The glutaredoxin domain of human prostaglandin E synthase 2 poses a problem of mixed chemistry. On the strands and loops of this site, glutamines and serines lie among valines and aromatic rings, so a binder must cover nonpolar surface while replacing the hydrogen bonds that polar groups make with water.

Target sequence: SAAQLSLSSRLQLTLYQYKTCPFCSKVRAFLDFHALPYQVVEVNPVRRAEIKFSSYRKVPILVAQEGESSQQLNDSSVIISALKTYLVSGQPLEEIITYYPAMK

Starting nanobody (VHH): EVQLVESGGGLVQPGGSLRLSCAASGFTISNYTMSWVRQAPGKGLEWIGRINIPGNPYYNPSLESLVTISRDNSKNTLYLQMNSLRAEDTATYYCARDKLGNLRAGGLNYDYWGQGTTVTVSS

A model of the two together, with the target as the first chain:
């Protein structure tokens, strides 16, 4: 929709993944379906240096950046739920994430 | 120990250019989103922009035409190039490391800051 296109242009998305992980594939399918542009970071499964910034040590991790806001979304179900709410409501993502518990 | 040390500030004439540096130690800058933030005298903090882990910059729209953020991973150093400087760009400039890993974190989420470097734009 026009609203989704406007909202999608505001997000800079970076997906931290293993290419073969089914949960990561679910996130990619969601992003592709909604035409949300994203960058992929393939995580080395031994060193995991690419996610050293994160206390959450699993993938997928989606870092969503909107304006000066940087938000980390952990777990495929949380990622998809939060992004769907963003696309439907138009609320700032940093507000939406307050409705979810911190993932460990 | 994580440290961020800004340098390159000083006095510059209106219309001039300046490149600020932020030398990082105790961590690898390419593993984190890094931001530049400034504070003009008597004002609040103003976010200038960031460079994310893949290396893509994003800028405050009001400053986008005046600034460029880059990094040199071999020197573990972040840069801010500023052009066409005006008196209103007089400020202390800070580099900061983005704090990620908490879904509930909102707003400005920086866990480490530099001491700042002062830029004075004066005729």
């Amino acid at each position: 929709s026009a609203a989704q296109l406007s909202l999608s242009s505001r997000l800079q998305l970076t997906l931290y993944q293993y290419k073969t992980c089914p949960f990561c594939s679910k996130v990619r399918a969601f992003l592709d379906f909604h035409a949300l542009p994203y960058q992929v970071v393939e995580v080395n499964p031994v060193r995991r240096a690419e996610i050293k910034f994160s206390s959450y040590r699993k993938v997928p991790i989606l870092v969503a950046q909107e304006g000066e806001s940087s938000q980390q979304l952990n777990d495929s179900s949380v990622i998809i739920s939060a992004l769907k709410t963003y696309l439907v409501s138009g609320q700032p993502l940093e507000e939406i994430i307050t409705y979810y518990p911190a993932m460990k | 120990e994580v440290q961020l040390v800004e340098s390159g500030g000083g006095l510059v004439q209106p219309g001039g250019s300046l490149r600020l540096s932020c030398a990082a130690s105790g961590f690898t800058i390419s593993n984190y989103t890094m931001s530049w933030v400034r504070q003009a005298p008597g004002k609040g903090l103003e976010w200038i922009g960031r460079i994310n882990i893949p290396g893509n910059p994003y800028y405050n729209p009001s400053l986008e035409s005046l600034v460029t953020i880059s990094r040199d991973n071999s020197k573990n150093t972040l840069y801010l190039q500023m052009n066409s400087l005006r008196a209103e760009d007089t400020a202390t400039y800070y580099c900061a490391r983005d704090k990620l890993g908490n879904l509930r974190a909102g707003g400005l989420n920086y866990d480490y800051w530099g001491q700042g470097t002062t830029v004075t734009v004066s005729s």

All structures and binding effects described here are computed, not measured. Numbering is sequential along each chain and follows no antibody scheme.

At the start, binder Thr33, Arg50, Asn56 and Asp98 hydrogen-bond to target Gln65, Gln12, Gln39 and Ser70, respectively, while binder Tyr32, Ile53 and Leu100 gather around target Phe53. Each variant alters the current lead, the best binder so far, which is initially this starting design.

The variant p.Tyr32Val/p.Pro54His is disfavored by the calculation. In the lead, binder Tyr32 rests against target Phe53, and binder Pro54 against target Thr14. Valine offers less surface than tyrosine, and histidine lacks proline's hold on the CDR2 backbone. Either could matter, but the variant cannot be placed reliably on the target.

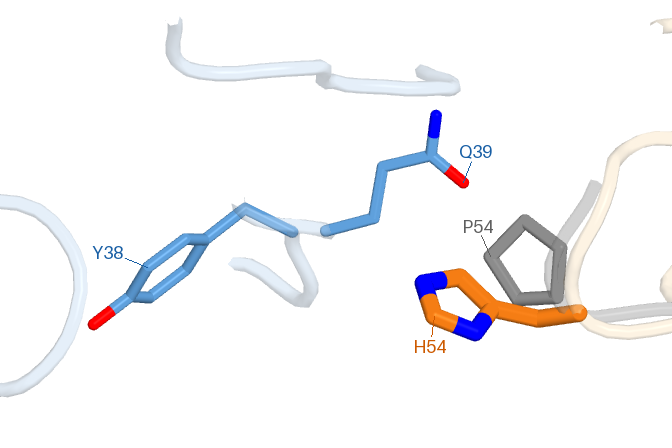
The change p.Pro54His near target Tyr38 and Gln39, with the old binder laid onto the new pose; close-ups show old side chains gray, new ones orange and target residues blue. Dashes in these pictures mark polar contacts in a single prediction; a bond that most other predictions lack is treated as absent in the text.

The pair p.Arg50Tyr/p.Gly107Phe is expected to hurt. Binder Arg50 lies along target Gln65 and hydrogen-bonds to target Gln12 and the Gly67 backbone, whereas binder Gly107 only grazes the surface. Tyrosine probably cannot reproduce arginine's spread of donors, although the new pose is uncertain and the added phenylalanine may also contribute.

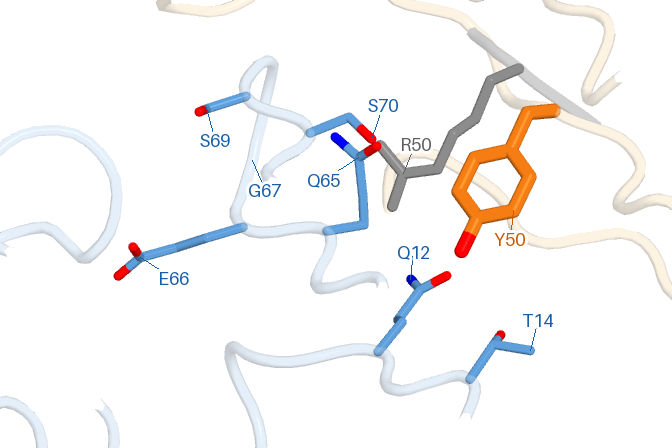
The change p.Arg50Tyr among target Gln12, Gln65 and Gly67.

In CDR3, p.Asn102Val/p.Ala105Ser is inferior by the score. Binder Asn102 makes only glancing contact with target Gln72 and Ala102, as binder Ala105 does with target Gln71 and Ile97. These contacts do not explain the loss, and no dependable pose emerges.

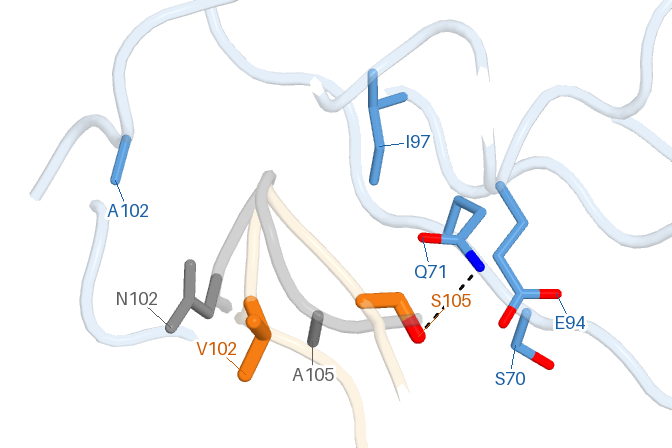
The changes p.Asn102Val/p.Ala105Ser with target Gln71, Ile97 and Ala102.

The calculation disfavors p.Asn52Thr/p.Leu108Asn. Binder Asn52 sits at the fringe of target Gln12, Thr14 and Gln65, and binder Leu108 leans on target Glu68. A branched threonine may fit this polar cluster poorly, or asparagine may sacrifice leucine's packing; the variant's geometry is too uncertain to say.

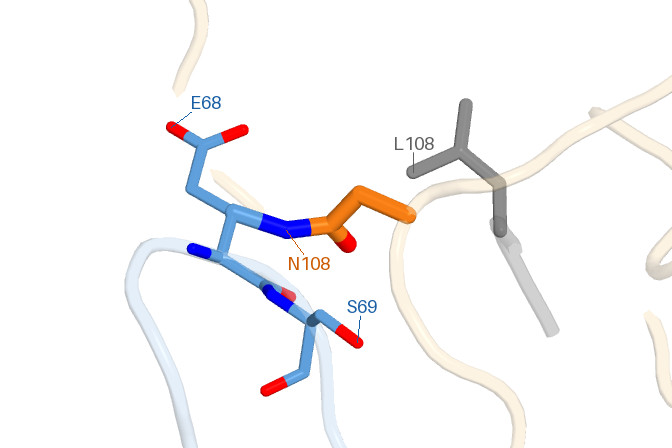
The change p.Leu108Asn beside target Glu68 and Ser69.

Combining p.Ile53Phe/p.Asp98Met is expected to hurt. Binder Ile53 fits against target Tyr16 and Phe53, where a larger ring might be crowded, and methionine is a poor substitute for the carboxylate that hydrogen-bonds to target Ser70. Without a trustworthy pose, both explanations remain conjecture.

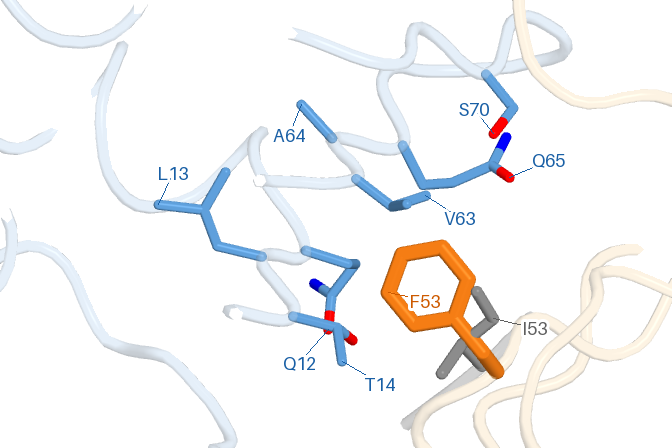
The change p.Ile53Phe near target Thr14, Val63 and Gln65, with the old binder overlaid on the new pose.

The single change p.Lys99Asn leaves the score about level. Neither side chain holds a steady contact with the target. Nearby, binder Asn102 and Leu103 engage target Met103 and Ala102, respectively, while binder Leu108 leaves target Glu68. These shifts may cancel, and the starting design remains the lead.

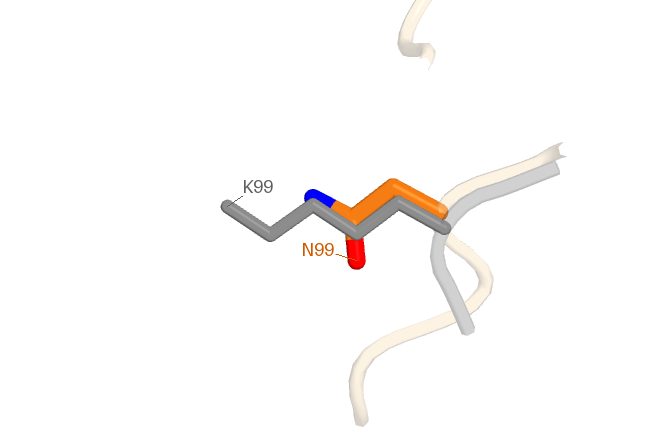
The change p.Lys99Asn, with no target residue close enough to draw.

The variant p.Ile53Val/p.Leu100Phe is strongly favored by the calculation and becomes the current lead. Binder Phe100, in CDR3, keeps leucine's contacts with target Phe53, Val63 and Ser70 and extends to Gln72. The smaller binder Val53 gives up packing against target Tyr16 and Phe53, and binder Leu108 slips off target Glu68. A broad aromatic ring plausibly covers this partly nonpolar patch better than leucine, though the two changes are not tested separately.

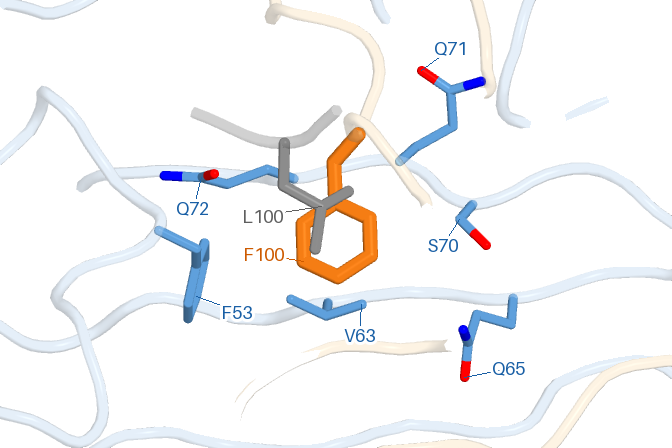
The change p.Leu100Phe among target Phe53, Val63, Ser70 and Gln72.

In CDR1, p.Asn31His is expected to help slightly and is carried forward. Histidine preserves asparagine's hydrogen bond to the backbone of target Ala49 and adds packing against target Ala49 and Glu50. The imidazole seems to suit this loop by supplying a polar group and a flat surface together.

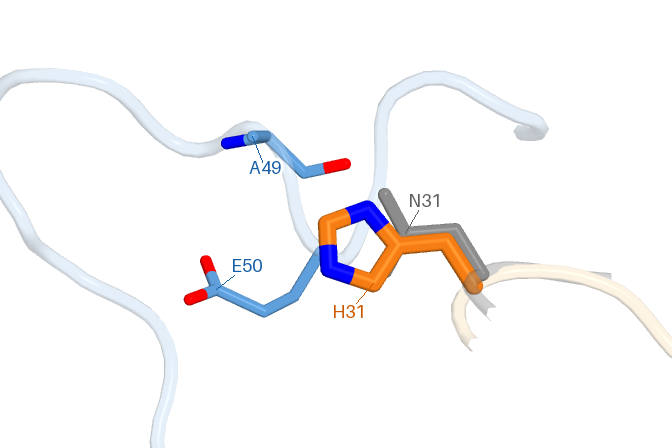
The change p.Asn31His beside target Ala49 and Glu50.

The calculation is indifferent to p.Gly101Leu, so glycine stays. Glycine brushes target Gln72, and leucine merely brushes target Ser70 and Gln71. Binder Leu103 and Leu108 gain packing on target Thr98 and Ser69, perhaps offset by binder Phe100 withdrawing from target Gln72.

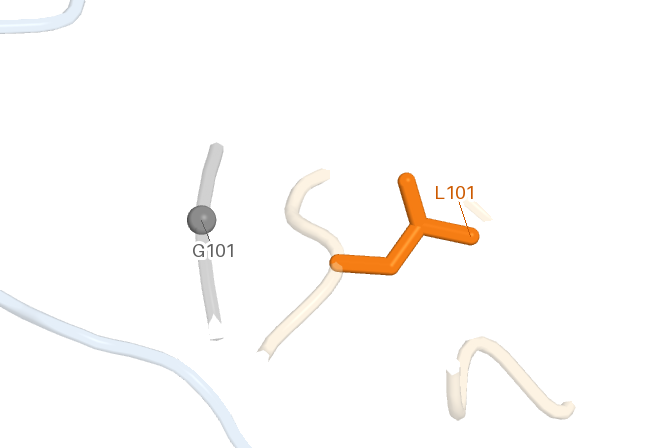
The change p.Gly101Leu, with the old binder overlaid on the new pose and no target residue near enough to draw.

By the score, p.Asn52Glu/p.Leu103Tyr is far inferior. In the current lead, binder Asn52 hydrogen-bonds to target Gln65, while binder Leu103 only skims target Gln71, Ile97 and Thr98. Glutamate is longer, charged and lacks the amide donor, so it could disrupt that bond, but no reliable pose shows what happens.

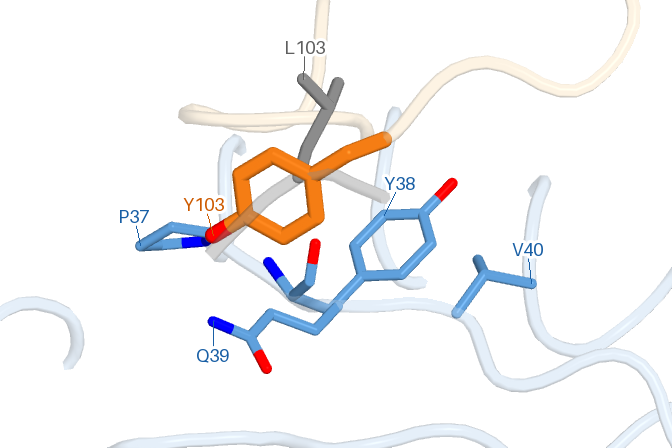
The change p.Leu103Tyr near target Pro37, Tyr38 and Gln39, with the old binder overlaid on the new pose.

The related p.Asn52Glu/p.Gly106Ser is expected to hurt greatly. Binder Gly106 has only marginal contact with target Glu94, and the new arrangement is again unresolved. Two large losses now share glutamate at binder position 52, making it the likelier cause.

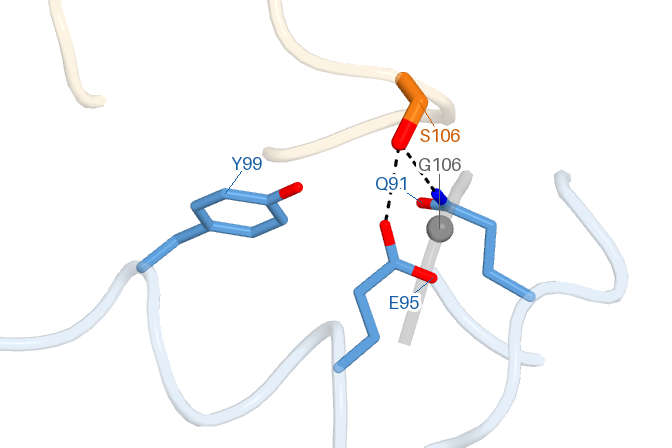
The change p.Gly106Ser near target Gln91, Glu95 and Tyr99, with the old binder overlaid on the new pose.

The pair p.Thr33His/p.Arg50Tyr is heavily disfavored by the calculation. Both original side chains engage target Gln65, and the arginine also bridges target Gln12 and Gly67. Two rings probably cannot sustain this network, though their placement is uncertain. Both variants with tyrosine at binder position 50 thus lose ground.

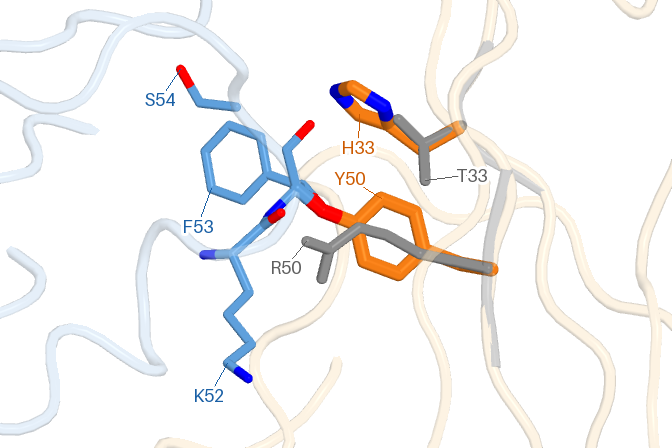
The changes p.Thr33His/p.Arg50Tyr near target Lys52, Phe53 and Ser54, with the old binder overlaid on the new pose.

The variant p.Asp98Val/p.Leu103Ser is expected to make little difference and is not kept. Valine forfeits the hydrogen bond to target Ser70, but binder Ser103 settles against target Ala102. Binder Gly101 also forms a backbone-to-backbone hydrogen bond with target Gln72, and binder Asn102 meets target Gln72 and Asn74. CDR3 appears able to compensate for the missing aspartate.

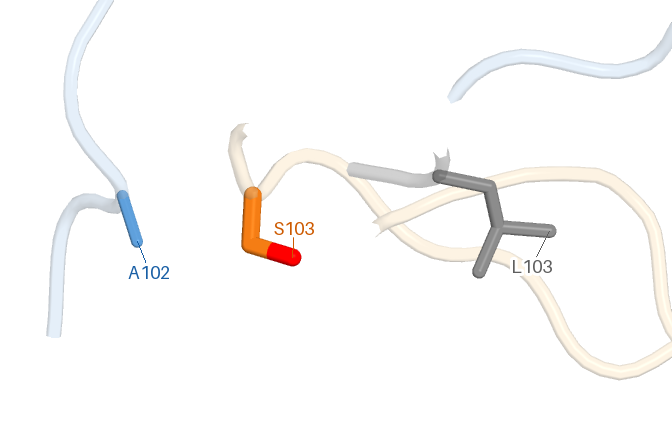
The change p.Leu103Ser beside target Ala102, with the old binder overlaid on the new pose.

With p.Asn56Thr/p.Gly106Ser, the binder is superior by the score, and both changes enter the lead. Binder Thr56 retains the hydrogen bond to target Gln39, and binder Asn52 switches from target Gln65 to that same glutamine. A glutamine amide can both donate and accept, so it may benefit from two partners. Binder Ser106 has no stable target contact, although an indirect contribution remains possible.

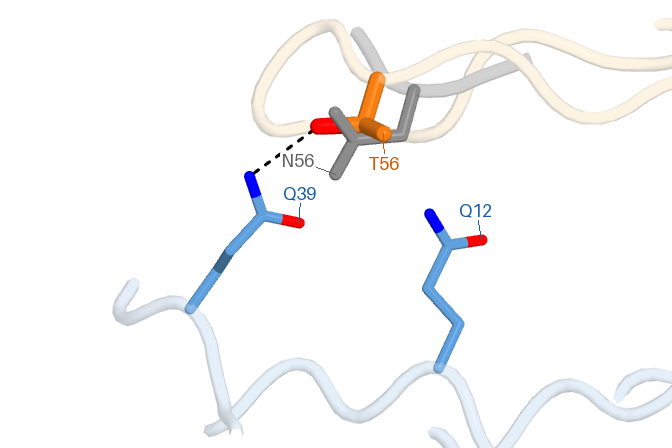
The change p.Asn56Thr with target Gln12 and Gln39.

The calculation strongly disfavors p.Pro54Ile/p.Thr56Asn. Isoleucine keeps proline's packing against target Thr14 and Gln39, but binder positions 52 and 56 both lose their hydrogen bonds to Gln39. Binder Trp47 also loses its packing on target Gly67, and binder Asp98 its bond to target Ser70. The return of binder Asn52 to target Gln65 and new CDR3 contacts do not compensate. Removing proline may reshape CDR2, compounding the loss of threonine.

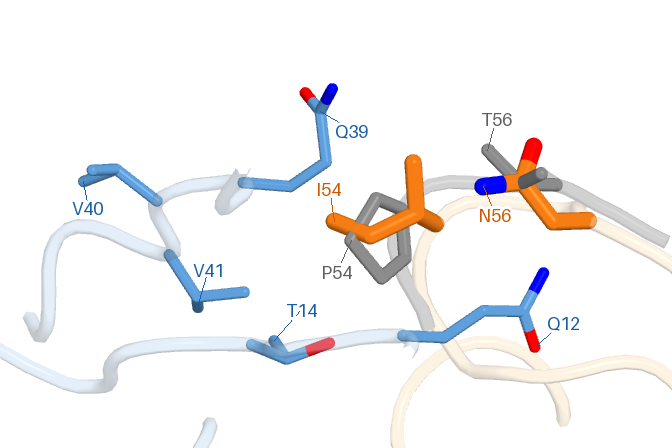
The changes p.Pro54Ile/p.Thr56Asn with target Gln12, Thr14 and Gln39.

The CDR1 pair p.His31Tyr/p.Tyr32Met roughly ties with the current lead, which stays. Binder Tyr31 still covers target Ala49 and Glu50, and binder Met32 still meets target Phe53, suggesting that other large side chains can serve here. Elsewhere, new hydrogen bonds from CDR3 may balance those lost by binder Thr33 and Asp98.

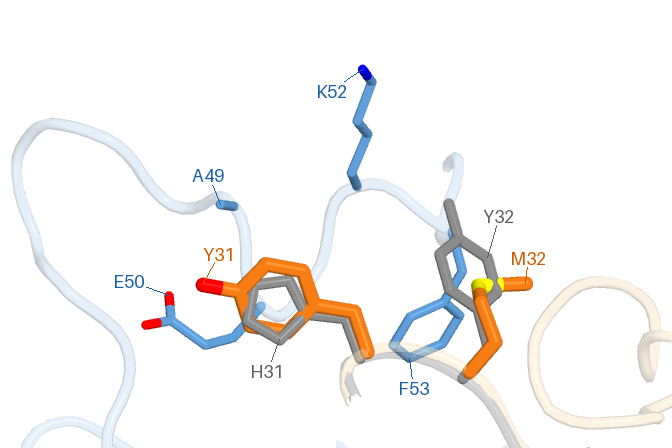
The changes p.His31Tyr/p.Tyr32Met along target Ala49, Glu50 and Phe53.

The variant p.Asn52Phe/p.Phe100Leu is far inferior by the score. It replaces a hydrogen-bond partner of target Gln39 with a bulky nonpolar ring and removes the ring covering target Phe53, Val63 and Ser70. Both changes plausibly cost something, but no credible pose is available and their effects cannot be separated.

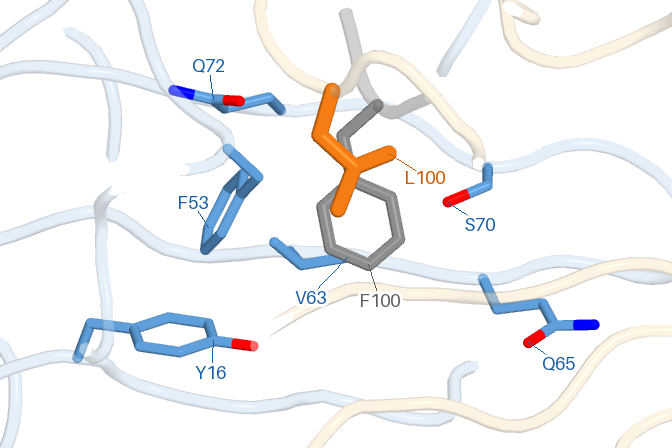
The change p.Phe100Leu among target Phe53, Val63 and Ser70.

The pair p.His31Asn/p.Gly101Ser is about neutral in the calculation and is not adopted. Asparagine loosens the packing against target Ala49 and Glu50, while serine, like glycine, hardly reaches the target. Binder Thr33 loses its bond to target Gln65, but binder Asn102 and Leu103 gain contacts. The result fits the small benefit seen earlier for histidine.

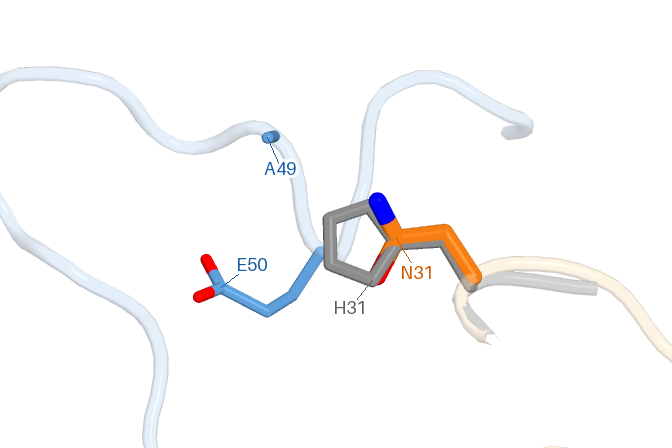
The change p.His31Asn beside target Ala49 and Glu50.

The best design overall carries p.Asn31His/p.Ile53Val/p.Asn56Thr/p.Leu100Phe/p.Gly106Ser. It is far superior to the start by the score, and its interface is predicted with confidence.

Final sequence: EVQLVESGGGLVQPGGSLRLSCAASGFTISHYTMSWVRQAPGKGLEWIGRINVPGTPYYNPSLESLVTISRDNSKNTLYLQMNSLRAEDTATYYCARDKFGNLRASGLNYDYWGQGTTVTVSS

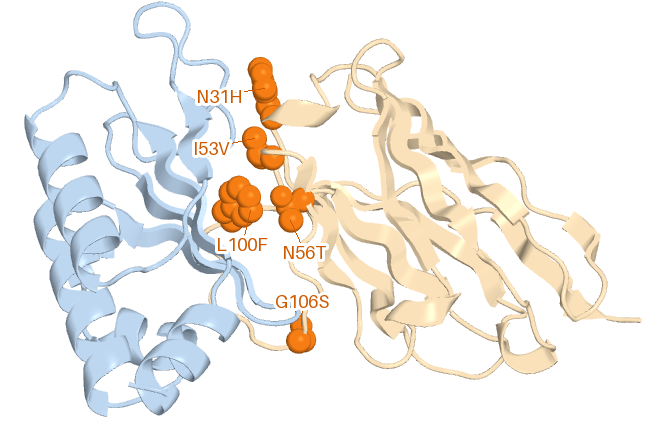
The final complex, with the target pale blue, the binder pale orange and side chains that differ from the start as orange spheres.

Against this target, the predictions favor an aromatic contact set beside a close-fitting polar network. Binder Phe100 covers target Phe53, Val63 and Ser70, accompanied by a small valine at binder position 53. Compact, neutral hydrogen-bonding side chains at binder positions 52 and 56 hold target Gln39, with binder Pro54 packed alongside. Binder Arg50 and Thr33 address target Gln12, Gln65 and Gly67, while binder Trp47, Tyr58 and Tyr110 meet the target's Gly67–Glu68 loop. Binder positions 31 and 32 supply packing but accept alternatives, and positions 98, 99, 101 and 103 tolerate some substitution without gain.

The calculation argues against charge or bulk at binder position 52, tyrosine in place of Arg50, and replacement of Pro54, although each of these cautions rests on paired changes.